# Side-chain replacements in a minibinder against D-dopachrome decarboxylase

Target, D-dopachrome decarboxylase: MPFVELDTSLPAGRVPAGLEKRLCAATAAILSKPEDRVNVTVRSGLAMVVNGSAEPSAQLLVSSIGVVGTAEENRGHSARFFEFLTKELDLAEDRIMIRFFPLERWQIGKKGTVMTFL

Starting binder: GPSPAQVRRAFRSLDDIVRAAREENRRRGRPLSPRELGALIRRRARILLVFDFNFSPRDAERVMARFFRELARRSQ

Co-folded model of the target and the binder:
């Protein structure tokens, strides 16, 4: 159950149409998960400072059970997400940061309970 | 197959499944038998390993067998 959140200072009009669906598909491929198990949010027009600069930037938060955990795993994910983001957003690599957040089943609420019991 | 680091992370999640299932069972009006509880735990463990950790079904069974062997050792 991956959750992906993209924050960018790019105004909404400069975010490519359909990015949320393409990010969903990219995440599914990168994490080897069914696309219908991926959750994506895209937030644009944000006030952001990255490396002391207010120039256009993006931050991605990737949260998942199991596959977001080791440095080796996350290094591989990072490379593929950077390739996707630089192309889609037309941003240099030094204007993009990614955070990986491992989740446990007890940290995901679903159906009024947590995934531990489902 | 799964790396040692992936297996260690999987074991922590499996411990959570066991602990939660035992707690849930203690709160039941009619507790599950040891056999029934074990079956429930193994079902949830298999789901975790295959669908969350992307282990093959074969690797998931090997990891489960190792986990439950180690769990049994700790209870002695």
């Amino acid at each position: 159950m991956p959750f992906v959140e993209l924050d960018t200072s790019l105004p909404a009009g400069r975010v490519p149409a359909g990015l949320e669906k393409r990010l969903c598909a990219a995440t599914a491929a990168i994490l080897s998960k069914p696309e219908d198990r991926v959750n994506v949010t895209v937030r644009s027009g944000l006030a952001m400072v990255v490396n002391g600069s207010a120039e256009p930037s993006a931050q991605l938060l990737v949260s998942s059970i199991g596959v977001v955990g080791t440095a080796e795993e996350n290094r591989g994910h990072s490379a593929r997400f950077f390739e996707f983001l630089t192309k889609e957003l037309d941003l240099a690599e030094d204007r993009i940061m990614i955070r990986f957040f491992p989740l446990e089943r007890w940290q995901i609420g679903k159906k009024g309970t947590v995934m531990t019991f489902l | 197959g799964p790396s040692p680091a992936q297996v260690r992370r999987a074991f922590r999640s499996l411990d959570d499944i066991v602990r939660a299932a035992r707690e849930e069972n203690r709160r039941r009006g009619r507790p599950l038998s040891p056999r029934e509880l074990g079956a429930l735990i193994r079902r949830r463990a298999r789901i975790l390993l295959v669908f969350d950790f992307n282990f093959s079904p074969r690797d998931a069974e090997r990891v489960m067998a190792r986990f439950f062997r180690e769990l049994a050792r700790r209870s002695q």

Every structure and outcome here came from computer prediction of the interface, not from measurement.

## Mutant 1: Q6Y

The Q6Y mutant was predicted to associate with the target less readily than the starting design, which remained the current lead. Gln6, in the binder's first helix, had rested against target Glu73 and hydrogen-bonded to it. The mutant could not be placed reliably, so a poor fit of the bulkier ring was only an inference.

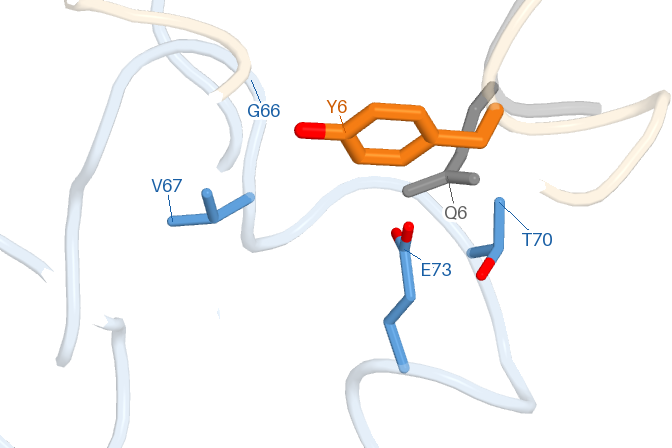
Q6Y, with the old side chain in gray, the new one in orange, and target Gly66, Val67, Thr70 and Glu73 in blue. The close-ups each come from a single predicted structure, whose polar contacts are dashed; the text goes by what most predictions agree on, which may be fewer bonds.

## Mutant 2: R9F and E24R

Taken together, R9F and E24R were expected to make binding less tight than in the current lead. Binder Arg9 had hydrogen-bonded to the backbone of target Gly66 and lain against Gly69, while binder Glu24 had touched target Phe117. A phenylalanine side chain cannot donate that bond, but no dependable complex emerged, and neither replacement could be singled out.

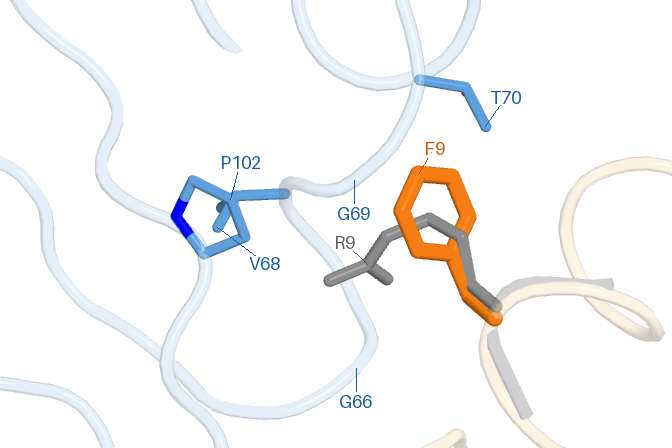
R9F beside target Gly66, Val68, Gly69, Thr70 and Pro102.

## Mutant 3: F51Q

With F51Q in place, the target was predicted to be engaged better than by the current lead. Position 51, in the binder's second helix, kept its backbone hydrogen bond to target Lys33, and glutamine added a hydrogen bond to target Arg37. A polar amide plausibly suited this charged neighborhood better than an aromatic ring. F51Q was carried forward.

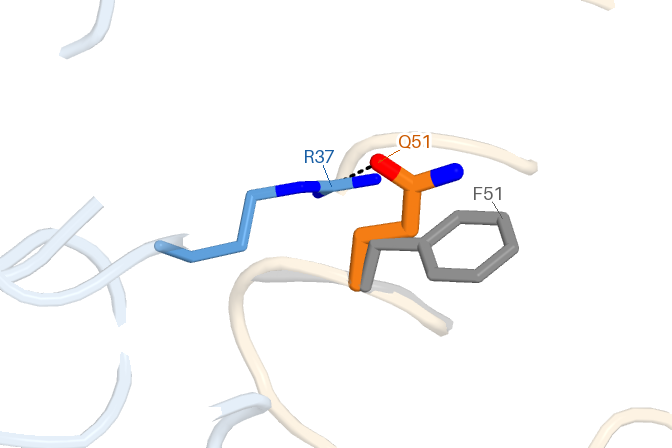
F51Q beside target Arg37.

## Mutant 4: E24R and R43K

The mutant carrying E24R and R43K was modelled as associating less readily than the current lead. Binder residue 24 still leaned on target Phe117, while binder residue 43 lost a glancing contact with target Leu118. These small differences did not explain the decline.

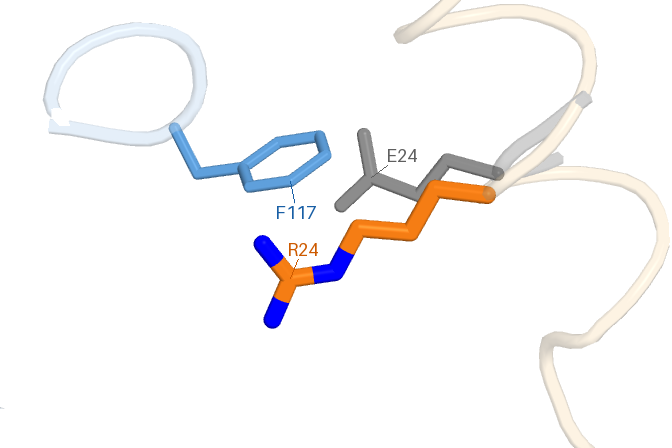
E24R beside target Phe117.

## Mutant 5: D16E and I47S

As a pair, D16E and I47S were predicted to give tighter binding than the current lead. Binder Asp16 had sat near the like charge of target Glu104, whereas the longer Glu16 lay against target Trp106. Binder Ile47 had only grazed target Arg105 and Leu118, whereas Ser47 hydrogen-bonded to that arginine. Binder Arg9 also gained a hydrogen bond to the backbone of target Val68.

Eased repulsion and new polar bonds could each have helped, but their shares could not be separated. Both replacements were kept.

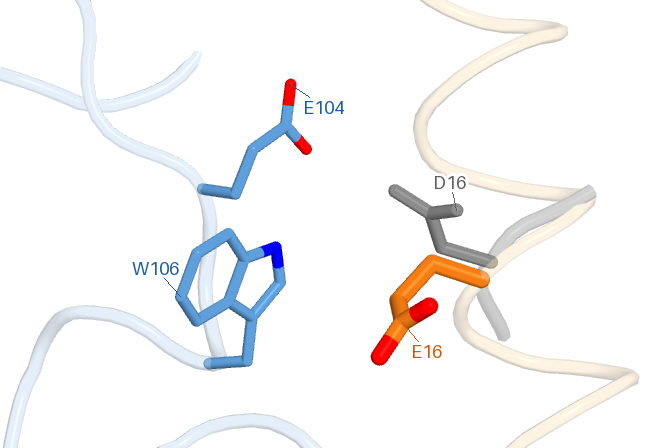
D16E with target Glu104 and Trp106.

## Mutant 6: L49G

With L49G, predicted engagement was far worse than for the current lead. Binder Leu49 had made no lasting contact with the target, yet the mutant had no reliable bound arrangement. Glycine favors flexibility and offers no side chain for packing, so it may have unsettled the second helix, which carried several contact residues.

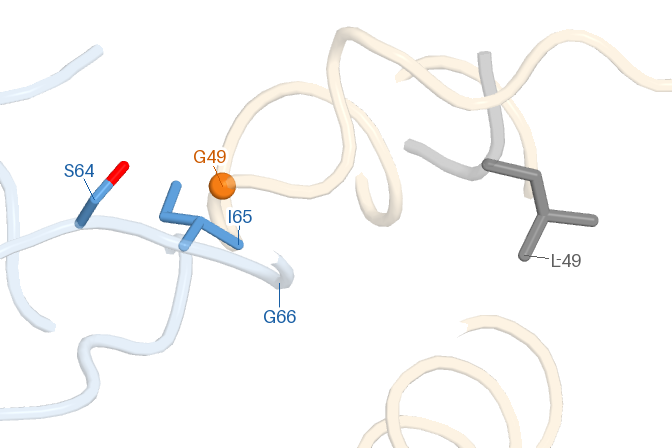
L49G laid onto the earlier design's pose, near target Ser64, Ile65 and Gly66.

## Mutant 7: R9P and R44K

The R9P and R44K mutant was computed to associate far less readily than the current lead. Binder Arg9 had hydrogen-bonded to the target backbone at Gly66 and Val68, and binder Arg44 had pressed against target Phe117 and bonded to its backbone. The new contacts were uncertain. Proline may have distorted the first helix, although the shorter lysine could also have contributed.

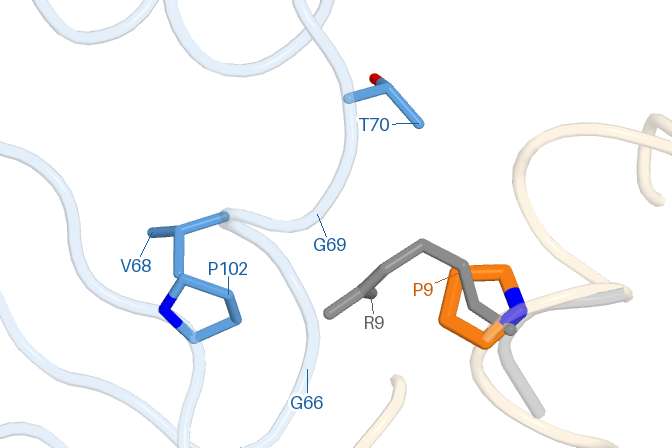
R9P beside target Gly66, Val68, Gly69, Thr70 and Pro102.

## Mutant 8: R9G and Q51R

Together, R9G and Q51R were expected to leave binding much weaker than in the current lead, and no trustworthy complex was obtained. Glycine removed the side chain through which binder Arg9 had reached the target loop. Binder Gln51 had by then retained only its backbone bond to target Lys33. A looser first helix, or repulsion between the new arginine and target Arg37 and Arg105, were possible causes.

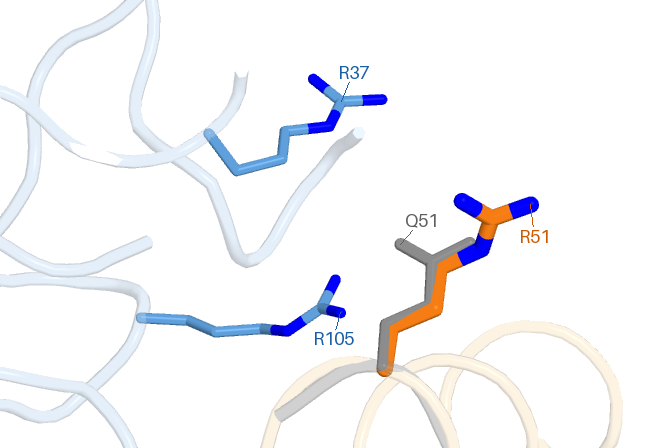
Q51R with target Arg37 and Arg105.

## Mutant 9: N54D

With N54D in place, the modelled target was engaged far worse than by the current lead. Asn54, in a binder loop, had hydrogen-bonded to target Lys33 and the backbone of Leu31 and Ser32, and had nestled against Val67. Aspartate merely brushed target Ser32 and Val67, and a new salt bridge from binder Arg9 to target Glu73 did not compensate.

Although similar in shape, aspartate lacks asparagine's side-chain hydrogen-bond donor, which this site probably required.

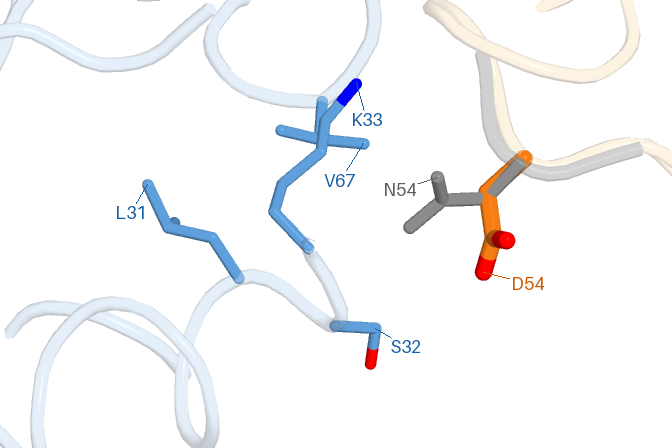
N54D with target Leu31, Ser32, Lys33 and Val67.

## Mutant 10: Q6S and D52V

The Q6S and D52V mutant was predicted to associate much less readily than the current lead. Binder Asp52 had formed a salt bridge with target Arg105, touched Ile65 and bonded through its own backbone to Lys33. Valine removed the charge, while serine at binder position 6 may have been too short to reach target Glu73. The mutant's placement was too uncertain to check either idea.

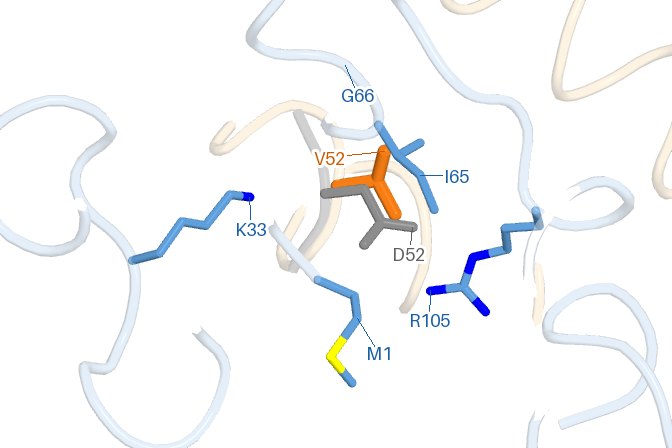
D52V laid onto the earlier design's pose, with target Met1, Lys33, Ile65, Gly66 and Arg105.

## Mutant 11: F53T

Taken alone, F53T was expected to make binding far less tight than in the current lead. Binder Phe53 had lain against target Gly66, and the mutant found no convincing position on the target. Glycine leaves the backbone exposed to a broad ring, and the small, branched threonine probably could not cover the same surface.

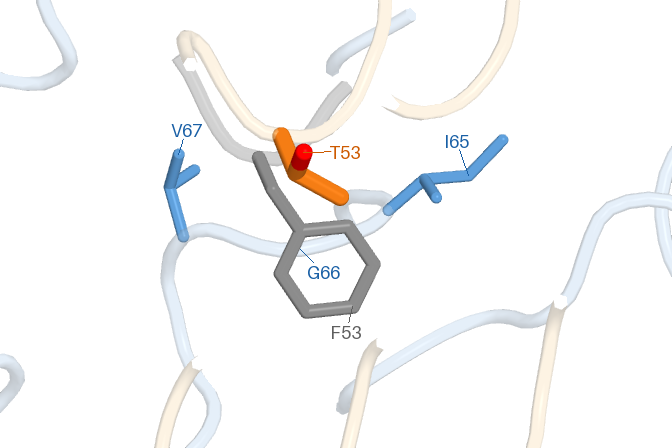
F53T with target Ile65, Gly66 and Val67.

## Mutant 12: Q6N and E24L

With Q6N and E24L, computed engagement was worse than for the current lead. Binder Asn6 kept the hydrogen bond to target Glu73 but lost glutamine's packing, while binder Leu24 still met target Phe117. Binder Arg9 also lost its bond to the backbone of target Val68. The shorter amide may have fitted less snugly, though its effect was not isolated.

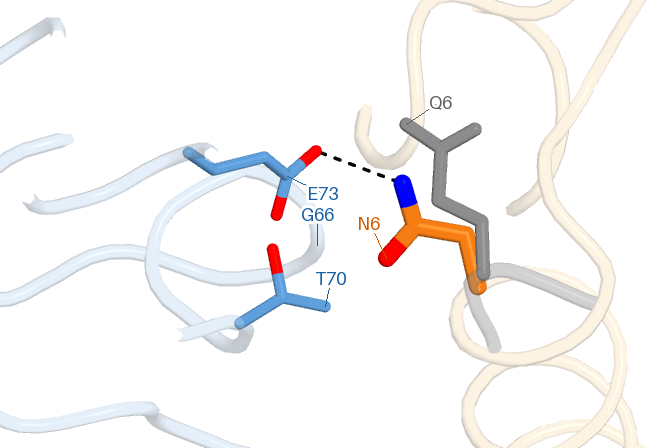
Q6N with target Gly66, Thr70 and Glu73.

## Mutant 13: R9N and A21S

The R9N and A21S mutant was predicted to associate more readily than the current lead. Binder Asn9 gave up arginine's hydrogen bonds and only skimmed target Gly69 and Thr70, and binder residue 21 had no persistent target contact before or after. The contacts did not account for the gain, but they suggested that arginine's bonds were dispensable. Both replacements were carried forward.

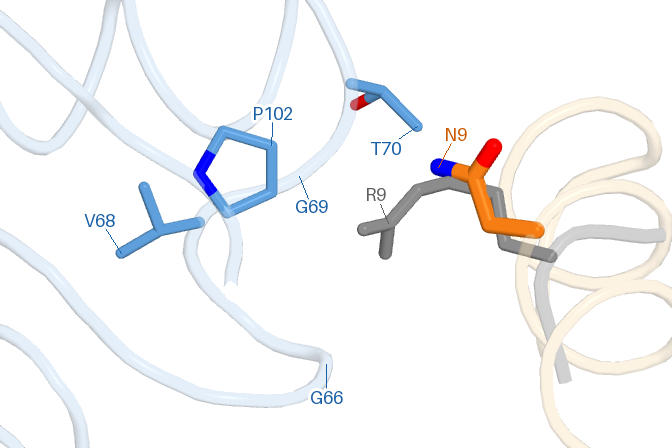
R9N beside target Gly66, Val68, Gly69, Thr70 and Pro102.

## Mutant 14: A5N

On its own, A5N was expected to loosen binding relative to the current lead. Binder Ala5 had sat against target Thr70, whereas asparagine made only marginal contact with Thr70 and Glu72. A compact methyl group seemed to fit there better than a larger polar amide.

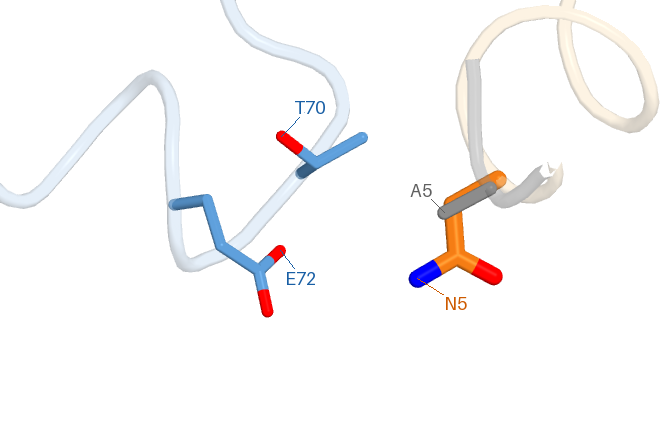
A5N with target Thr70 and Glu72.

## Mutant 15: P57E

With P57E in place, the target was predicted to be engaged about as well as by the current lead. Neither side chain at this position in the binder's third helix made sustained contact with the target, consistent with the neutral result. The replacement was not adopted.

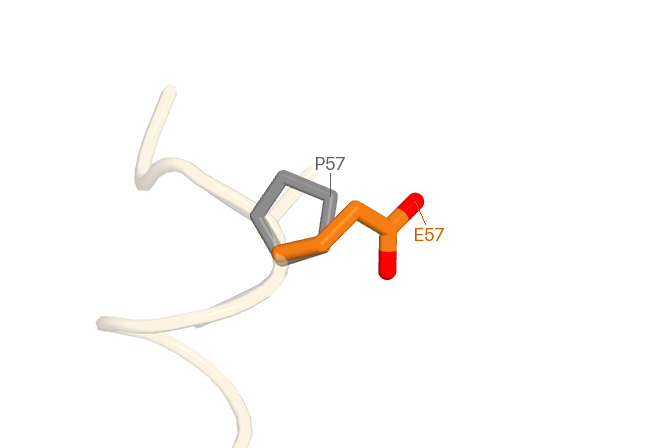
P57E, with no target residue close enough to be drawn.

## Mutant 16: S47V and D52E

The S47V and D52E mutant was modelled as associating less readily than the current lead. Binder Glu52 kept aspartate's contacts and added a salt bridge to target Lys33 and a hydrogen bond to the backbone of target Met1. However, binder Val47 lacked serine's bond to target Arg105, and binder Asn54 no longer rested on target Val67. These losses may have outweighed the added contacts.

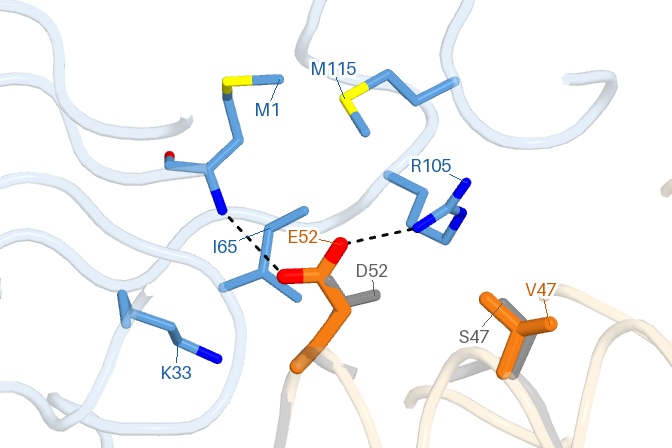
D52E and S47V with target Met1, Lys33, Ile65, Arg105 and Met115.

## Mutant 17: S13I and D52S

Combined, S13I and D52S were expected to give far weaker binding than the current lead. Binder Ile13 touched target Glu104 without serine's hydrogen bond. Binder Ser52 still contacted target Lys33 and Ile65, but target Arg105 lost both its salt bridge and its bond to binder Ser47.

New links from binder Arg12 to target Glu104 and from binder Arg44 to the backbone of target Phe117 did not make up the difference. Depriving Arg105 of these partners was a plausible cause, though S13I may have shared in it.

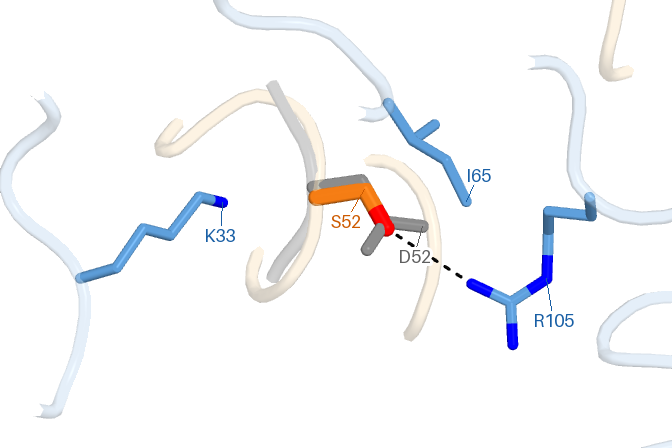
D52S with target Lys33, Ile65 and Arg105.

## Mutant 18: E16K and F53T

With E16K and F53T, predicted engagement was far worse than for the current lead, and the bound arrangement was unresolved. Binder Glu16 had lain against target Trp106, and binder Phe53 against target Gly66. Because F53T alone had been very damaging in an earlier lead, this result said little about lysine.

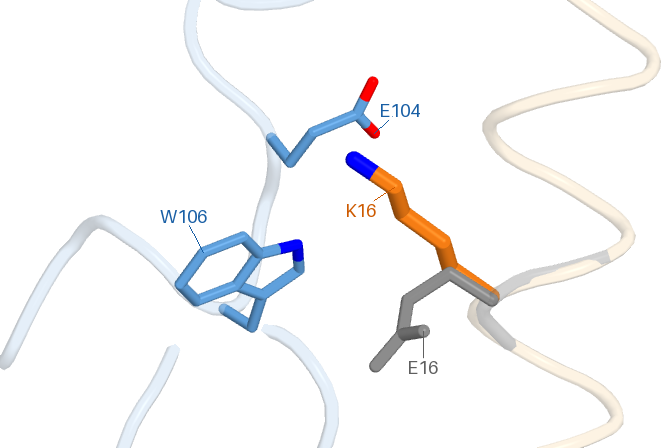
E16K laid onto the earlier design's pose, with target Glu104 and Trp106.

## The design with R9N, D16E, A21S, I47S and F51Q

Mutant 13 was the best design overall, with a confidently modelled interface and far better predicted binding than the starting design.

Final sequence: GPSPAQVRNAFRSLDEIVRASREENRRRGRPLSPRELGALIRRRARSLLVQDFNFSPRDAERVMARFFRELARRSQ

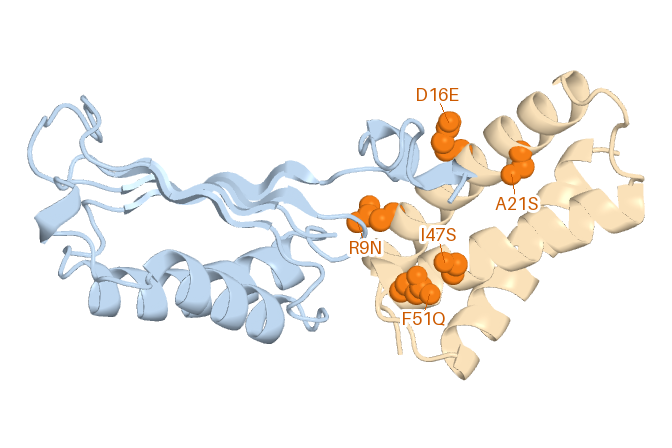
The whole final complex, with the target in pale blue, the binder in pale orange and the side chains that differ from the start as orange spheres.

## What the predictions favored

Around the end of the binder's second helix, the predictions favored an aromatic Phe53 against target Gly66 and a neutral amide, Asn54, bonding to target Leu31, Ser32 and Lys33. Single replacements supported both, as well as glutamine over phenylalanine at binder position 51. Target Arg105 was best served by the binder's short acidic Asp52, the hydroxyl of Ser47 and packing from Leu48, although the first two were changed only in pairs and the last was never varied.

Along the first helix, the preferred design placed small Ala5 on target Thr70, Gln6 at target Glu73, Ser13 at target Glu104 and Glu16 on target Trp106. Binder Ala20 and Glu24, with Arg44 from the second helix, covered target Phe117. Among these, only positions 5 and 6 were tested singly.

The clearest things to avoid in the binder were aspartate at 54, threonine at 53 and glycine at 49, followed by tyrosine at 6 and asparagine at 5. Paired replacements also cautioned against removing the negative charge at 52, replacing Glu24, or putting helix-disrupting proline or glycine at 9.